An arginine stood out on a loop of the target, a MoaD/ThiS family protein from Thermogladius. In the starting model, a nanobody met this residue with both its CDR2 and CDR3 loops, while CDR2 also reached across a neighbouring strand and helix. All structures and binding effects described here were computed rather than measured.

Target sequence: MLEVYIKAYGVLGDYVREGRYTFREGVTVRELVETLVPLEVRRRFSIVVFVNDEPAPESRVVYNGDRVVLLPPSSGG

Starting nanobody: QVQLVESGGGSVQAGGSLRLSCAASGNTSSLYIMGWFRQGPGKEREGVASIYKRGGIMYYTDSVKGRFTISQDNAKNTIYLQMNSLKPEDTAMYFCAGRVRYSPDPLDESDYDYWGRGTQVTVSS

Modelled complex:
């Protein structure tokens, strides 16, 4: 089992509590987002993910001790 | 409707282990999260551990991390709580709960829609 710190910003904070989450090895960013964030939210917002302060693709495998940040799209558009 | 039935409670010496089970029946596909809550003597009910049914991501209250493990068997619509290194302060009625709605806090009892009747865990020193 691994433990990962997750923080969601903006509107995503209504769906994902900041804190430490536990799951099995081999979980990708895509699987993490699909588990924590409801489908209707994922349809409305493009979710940007950072792992350890670097942009992360959906295929990125998450490891023990990672810090994952979920960001909504910028309203600056 | 969802029905939740806990089992596996009992009395054990400090340092011992117990495994709780919670079987879900009814419209179980609607459940987003299932979890364990507990209420000790003279205390308010508190969240212990929860599991996101879709991806098996788990969340624990700090006082049980490293000692308790939540798990699920989707084929049986059952979750478990393996409790190791039990302490007298873990003495409580343990409740299984299920949630259909999304909310940020996986251990906020006010967001849980379905509740079992509880199973007693007593840890003696």
């Amino acid at each position: 089992m691994l433990e990962v710190y997750i923080k969601a910003y903006g509107v995503l904070g209504d769906y994902v509590r900041e804190g430490r989450y536990t799951f099995r090895e081999g979980v990708t960013v895509r699987e993490l987002v699909e588990t924590l964030v409801p489908l209707e939210v994922r349809r409305r917002f493009s979710i940007v993910v950072f792992v350890n302060d670097e942009p992360a693709p959906e295929s990125r495998v998450v490891y023990n001790g990672d810090r994952v940040v979920l960001l909504p799209p910028s309203s600056g558009g | 409707q969802v029905q939740l039935v806990e089992s596996g409670g009992g009395s054990v010496q400090a340092g011992g282990s117990l495994r709780l089970s919670c079987a879900a029946s009814g419209n179980t596909s609607s459940l987003y999260i299932m979890g364990w809550f507990r209420q000790g003597p003279g205390k308010e009910r508190e969240g212990v551990a929860s599991i996101y049914k879709r991806g098996g991501i788990m969340y624990y209250t700090d006082s049980v991390k490293g000692r308790f493990t939540i798990s699920q068997d989707n084929a049986k619509n059952t979750i478990y709580l393996q409790m190791n290194s039990l302490k007298p302060e873990d003495t409580a009625m343990y409740f299984c709960a299920g949630r259909v709605r999304y909310s940020p806090d996986p251990l906020d009892e006010s967001d849980y829609d379905y509740w079992g009747r509880g199973t007693q865990v007593t840890v003696s020193s």

Residues are numbered sequentially along each chain, without an antibody numbering scheme. The arginine, target R17, formed a salt bridge with nanobody D105 and a hydrogen bond with nanobody Y59. Each trial made substitutions in the best nanobody so far, called the parent.

## Trial 1: Y52M

Y52M, in CDR2, was predicted to weaken binding greatly. The tyrosine had rested against target Y21 on the strand and T35 and L36 on the helix, and with methionine the nanobody could not be placed with confidence. Methionine is hydrophobic but flexible, so it probably made a poor replacement for a broad, rigid ring. The starting design remained the parent.

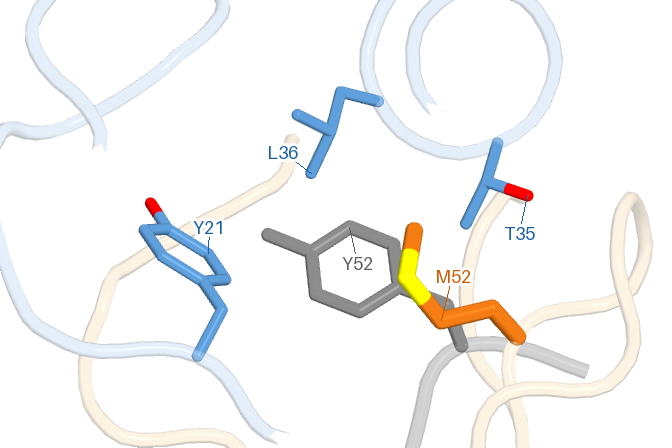
Y52M beside target Y21, T35 and L36, with the old side chain in gray, the new one in orange and target residues in blue. Each close-up shows one of several predicted models, with close polar atoms joined by dashes; the text counts only contacts that most of the models share.

## Trial 2: G55P/G56S

With G55P/G56S, the nanobody was far less likely to bind, by the model. These CDR2 glycines had only grazed the target, G55 at T35 and G56 at T22 and F23, yet the variant had no reliable bound arrangement. Glycine allows backbone angles that other residues resist, so the pair may have distorted the loop. Neither substitution was kept.

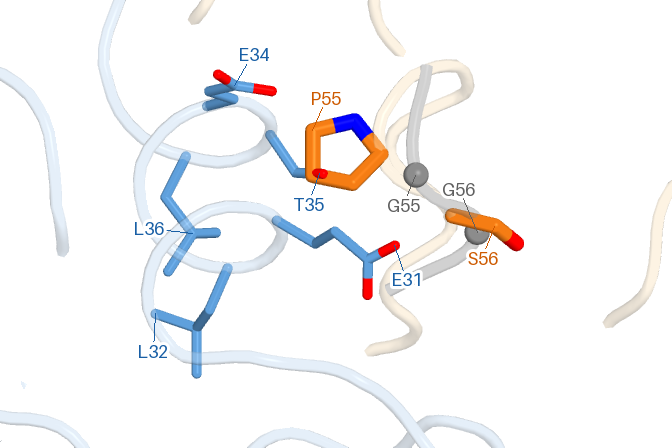
G55P/G56S laid onto the parent's pose, near target E31, E34 and T35.

## Trial 3: Y52M/M58T

Y52M/M58T was predicted to weaken binding sharply and was dropped. Nanobody M58, in CDR2, had lain against target M1 and T22 and made a backbone hydrogen bond with T22. No convincing complex emerged for the variant. Since Y52M had been very damaging alone, the trial said little about threonine at 58.

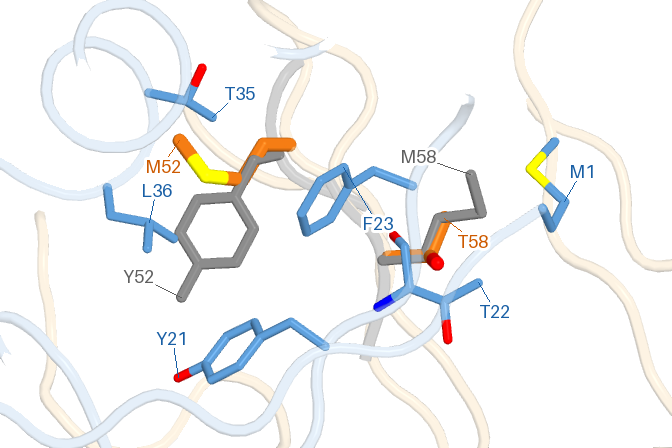
Y52M/M58T overlaid on the parent's pose, with target M1, Y21, T22, T35 and L36.

## Trial 4: Y59W

By the model, Y59W left the nanobody less likely to bind. This CDR2 tyrosine had contacted target R17, R20 and Y21 and hydrogen-bonded to R17, whereas the variant's position on the target was uncertain. Tryptophan is aromatic too, but its extra bulk or its lack of a hydroxyl may have spoiled the fit. Y59 stayed.

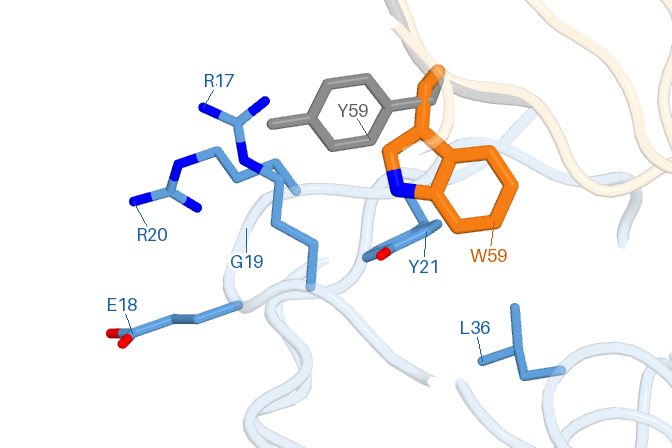
Y59W placed on the parent's pose, alongside target R17, R20 and Y21.

## Trial 5: Y52G

Y52G was predicted to weaken binding by a wide margin, so the parent was unchanged. Glycine removed the side chain that had covered target Y21, T35 and L36, and no dependable pose remained. Together with the methionine result, this suggested that the patch needed a ring to fill it.

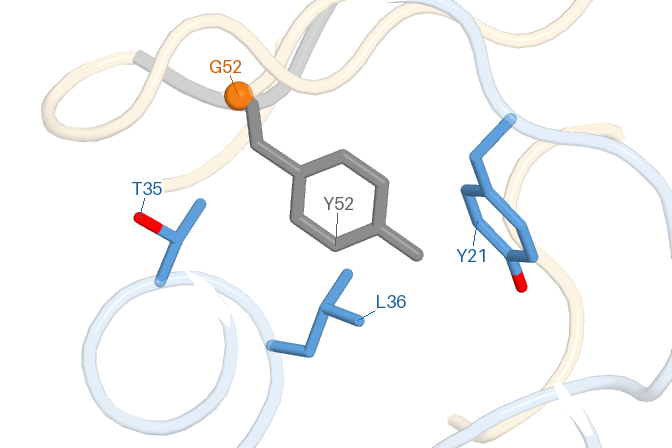
Y52G laid onto the parent's pose, facing target Y21, T35 and L36.

## Trial 6: Y102W/S103D

The CDR3 pair Y102W/S103D made the nanobody far more likely to bind, by the model, and gave a new parent. Y102 had touched target Y15 and P38. W102 spread over T35, L36, V37 and P38, where the helix runs into a loop, and hydrogen-bonded to the L36 backbone. Nanobody P104 also gained contact with target V16.

S103 had merely brushed target D14 and Y15, and D103 only brushed Y15. The contacts pointed toward tryptophan, whose large ring and NH donor suit the exposed carbonyls at a helix end, but neither substitution was tested alone.

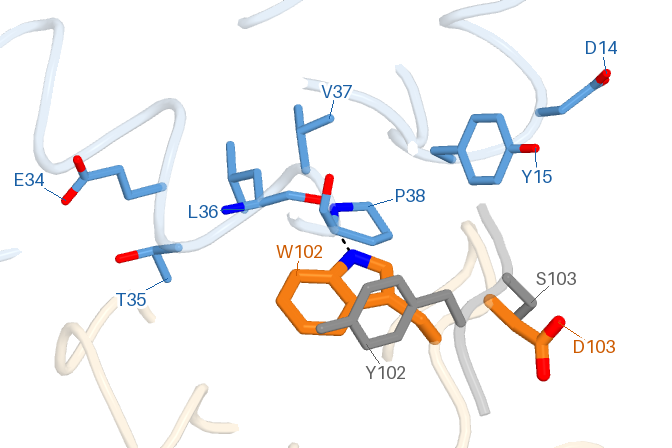
Y102W/S103D with target D14, Y15 and the stretch from E34 to P38.

## Trial 7: Y52D/Y59H

Against the new parent, Y52D/Y59H was predicted to weaken binding severely and was discarded. The variant could not be positioned reliably. Aspartate put a short, charged group where a ring had met target T35 and L36, while histidine offered a smaller ring to R17 and Y21. Either change, or both, could have done the damage.

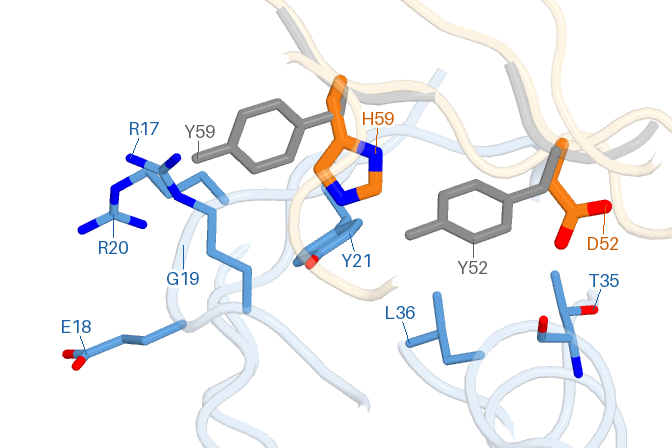
Y52D/Y59H overlaid on the parent's pose, near target R17, Y21, T35 and L36.

## Trial 8: I57P

I57P left the nanobody much less likely to bind, by the model. This CDR2 isoleucine had nestled between the target's strand and helix, among Y21, F23, L32, T35 and L36. Proline gave no trustworthy complex, probably because it filled less of that largely hydrophobic groove or constrained the backbone. I57 was retained.

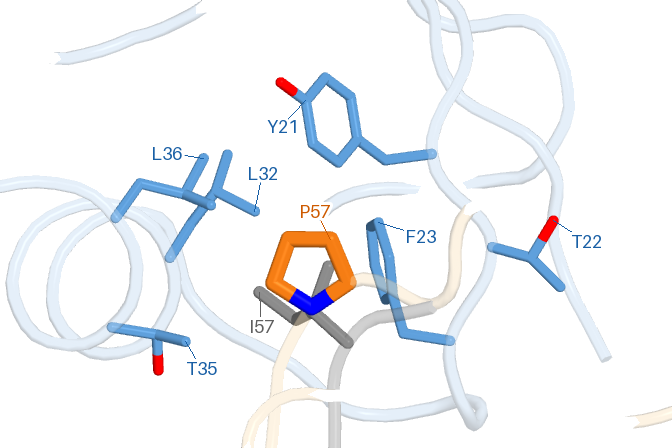
I57P laid onto the parent's pose, among target Y21, F23, L32, T35 and L36.

## Trial 9: M58A

M58A was predicted to weaken binding greatly and was not kept. Alanine preserved the backbone hydrogen bond with target T22 but lost methionine's packing against M1, T22 and F23. Pairing with the strand's backbone was apparently not enough, and the long side chain lying over it seemed to matter as well.

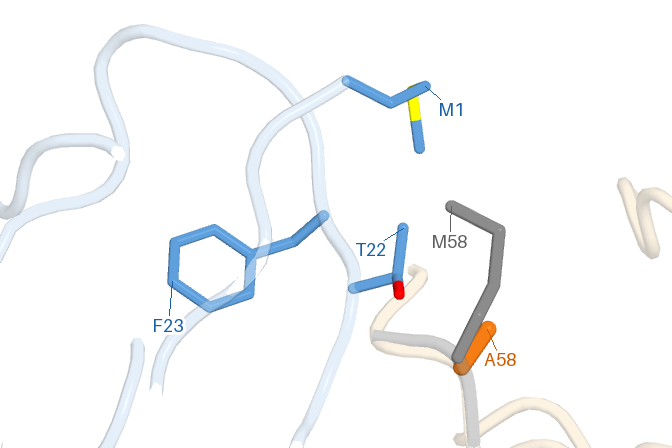
M58A beside target M1, T22 and F23.

## Trial 10: G55P

On its own, G55P made the nanobody less likely to bind, by the model. Proline pressed against target T35, which glycine had only skimmed, and nanobody Y59 gained a hydrogen bond to the target's E18 backbone. A like-charge approach between nanobody R54 and target R42 also disappeared.

However, nanobody I57 lost contact with target L36, as did nanobody Y60 with target T22. Those losses, or strain in the loop, may have outweighed the gains. The parent kept its glycine.

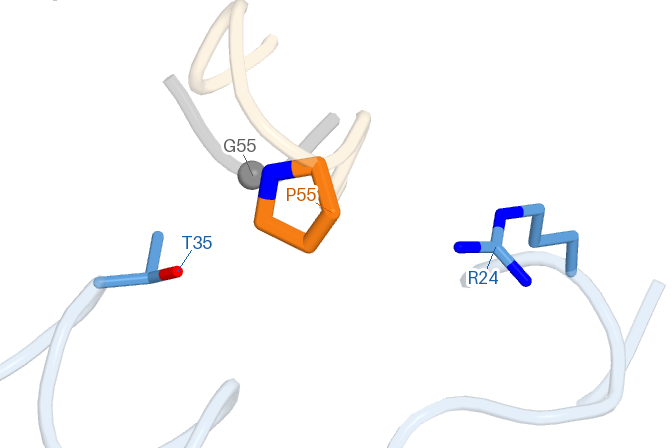
G55P near target R24 and T35.

## Trial 11: G55Y

G55Y was predicted to strengthen binding and was carried forward. Tyrosine reached the target helix, lying against E31 and hydrogen-bonding to E34, contacts that glycine could not offer. As with proline, nanobody R54 was no longer close to target R42, and I57 lost target L36. Because both variants shared those changes, the new helix contacts were the likelier source of the gain.

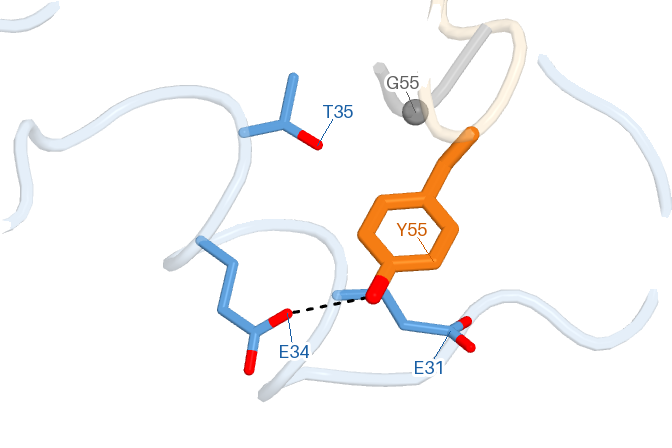
G55Y beside target E31, E34 and T35.

## Trial 12: Y55K

With Y55K, the nanobody was far less likely to bind than its parent, by the model. Lysine still lay against target E31 and even formed a salt bridge with it, but the hydrogen bond to E34 was gone. Surface salt bridges often yield little because water competes for both charges, and this one apparently could not replace the ring and its hydroxyl. Y55 stayed.

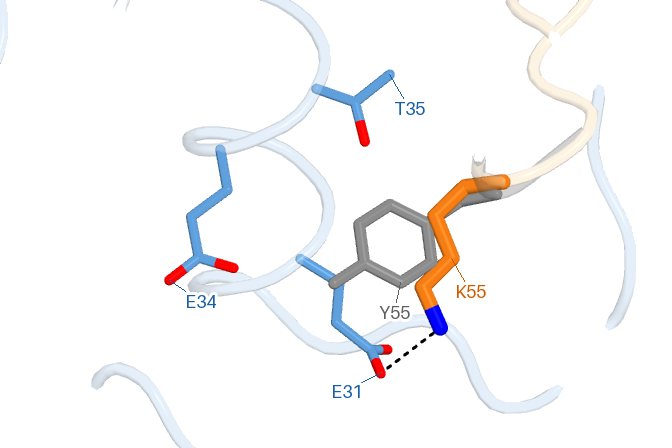
Y55K with target E31, E34 and T35.

## Trial 13: I33L

I33L, in CDR1, was predicted to strengthen binding, and the variant became the parent. Neither side chain made lasting contact with the target, and nanobody Y32 lost a hydrogen bond it had been making to the backbone of target T35. The contacts did not explain the improvement.

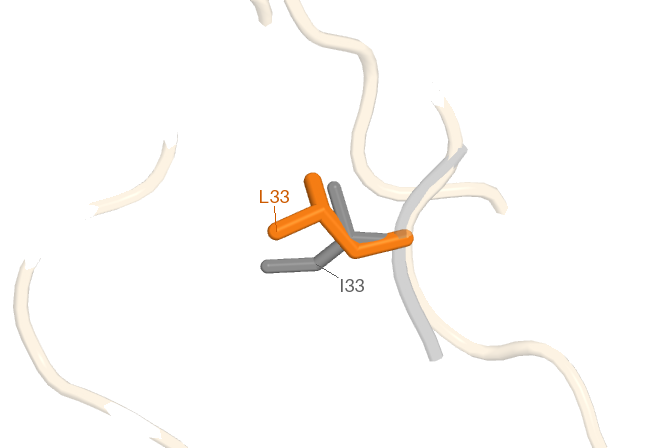
I33L, with no target residue close enough to be drawn.

## Trial 14: Y52F/K53T

Y52F/K53T left the nanobody about as likely to bind, by the model, and the parent was retained. Phenylalanine covered target T35 and L36 just as tyrosine did, while neither lysine nor threonine at 53 engaged the target steadily. Set beside the other substitutions at 52, this suggested that the ring mattered and the hydroxyl was dispensable, although K53T could have masked an effect.

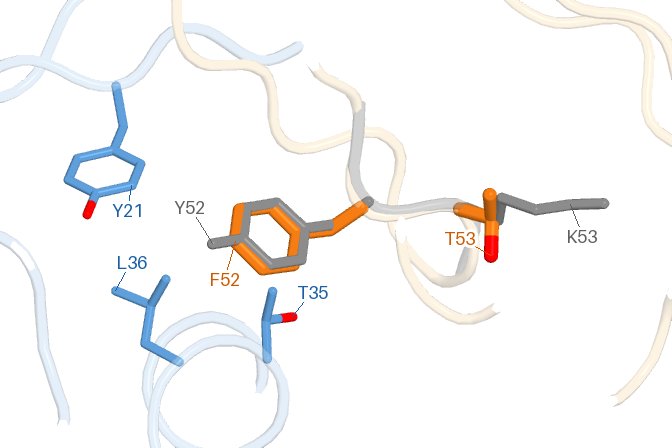
Y52F/K53T near target Y21, T35 and L36.

## Trial 15: Y55F/P106R

Y55F/P106R was predicted to weaken binding sharply and was dropped. No bound pose could be assigned with confidence. Phenylalanine lacked the hydroxyl that Y55 had offered to target E34. In CDR3, arginine replaced a proline that had rested on target R17, which may have both loosened the loop and brought positive charges together. The two effects could not be separated.

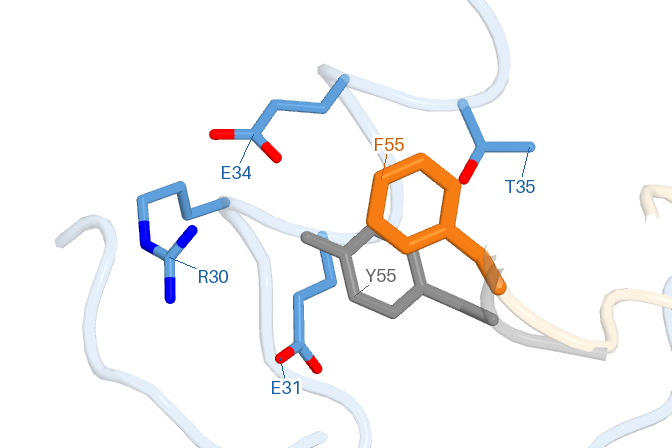
Y55F laid onto the parent's pose, near target R30, E31, E34 and T35.

## Trial 16: Y59N/D105S

By the model, Y59N/D105S made the nanobody much less likely to bind, and the parent stood. Y59 had stretched along target R17, G19, R20 and Y21 and hydrogen-bonded to the E18 backbone, while D105 had supplied the salt bridge to R17. The variant found no convincing placement. Removing a ring and a negative charge together probably undid the hold on R17, though each substitution's share was unknown.

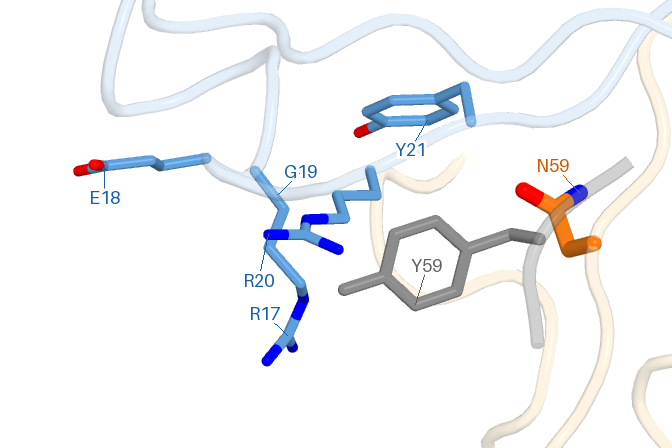
Y59N beside the target segment from R17 to Y21.

## What the predictions favor

The best design carried I33L/G55Y/Y102W/S103D. It had a confidently modelled interface and, by the model, was far more likely to bind than the starting nanobody.

Final sequence: QVQLVESGGGSVQAGGSLRLSCAASGNTSSLYLMGWFRQGPGKEREGVASIYKRYGIMYYTDSVKGRFTISQDNAKNTIYLQMNSLKPEDTAMYFCAGRVRWDPDPLDESDYDYWGRGTQVTVSS

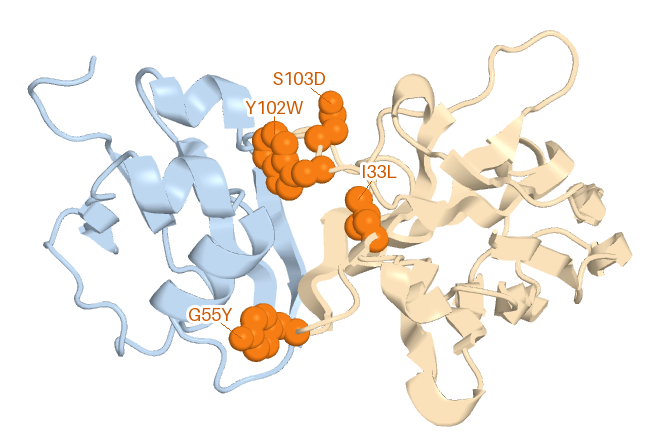
The whole final complex, with the target in pale blue, the nanobody in pale orange and the side chains that differ from the start as orange spheres.

Along the target helix, the predictions favor aromatic side chains on the binder: tyrosine or probably phenylalanine at 52 over T35 and L36, and tyrosine at 55 reaching E31 and E34. At the helix end they favor W102, tested only together with D103. They also favor substantial hydrophobic residues in CDR2, with I57 in the groove between helix and strand, and M58 covering target M1 and T22 while pairing with the strand's backbone.

Around target R17, the favored arrangement keeps the binder's Y59, a negative charge at 105 and prolines at 104 and 106, though only position 59 was tested alone. The predictions argue against losing the ring at 52, putting proline at 55 or 57, trimming 58 to alanine or enlarging 59 to tryptophan. They also disfavor trading tyrosine for lysine at 55, even though that position faces acidic residues on the target.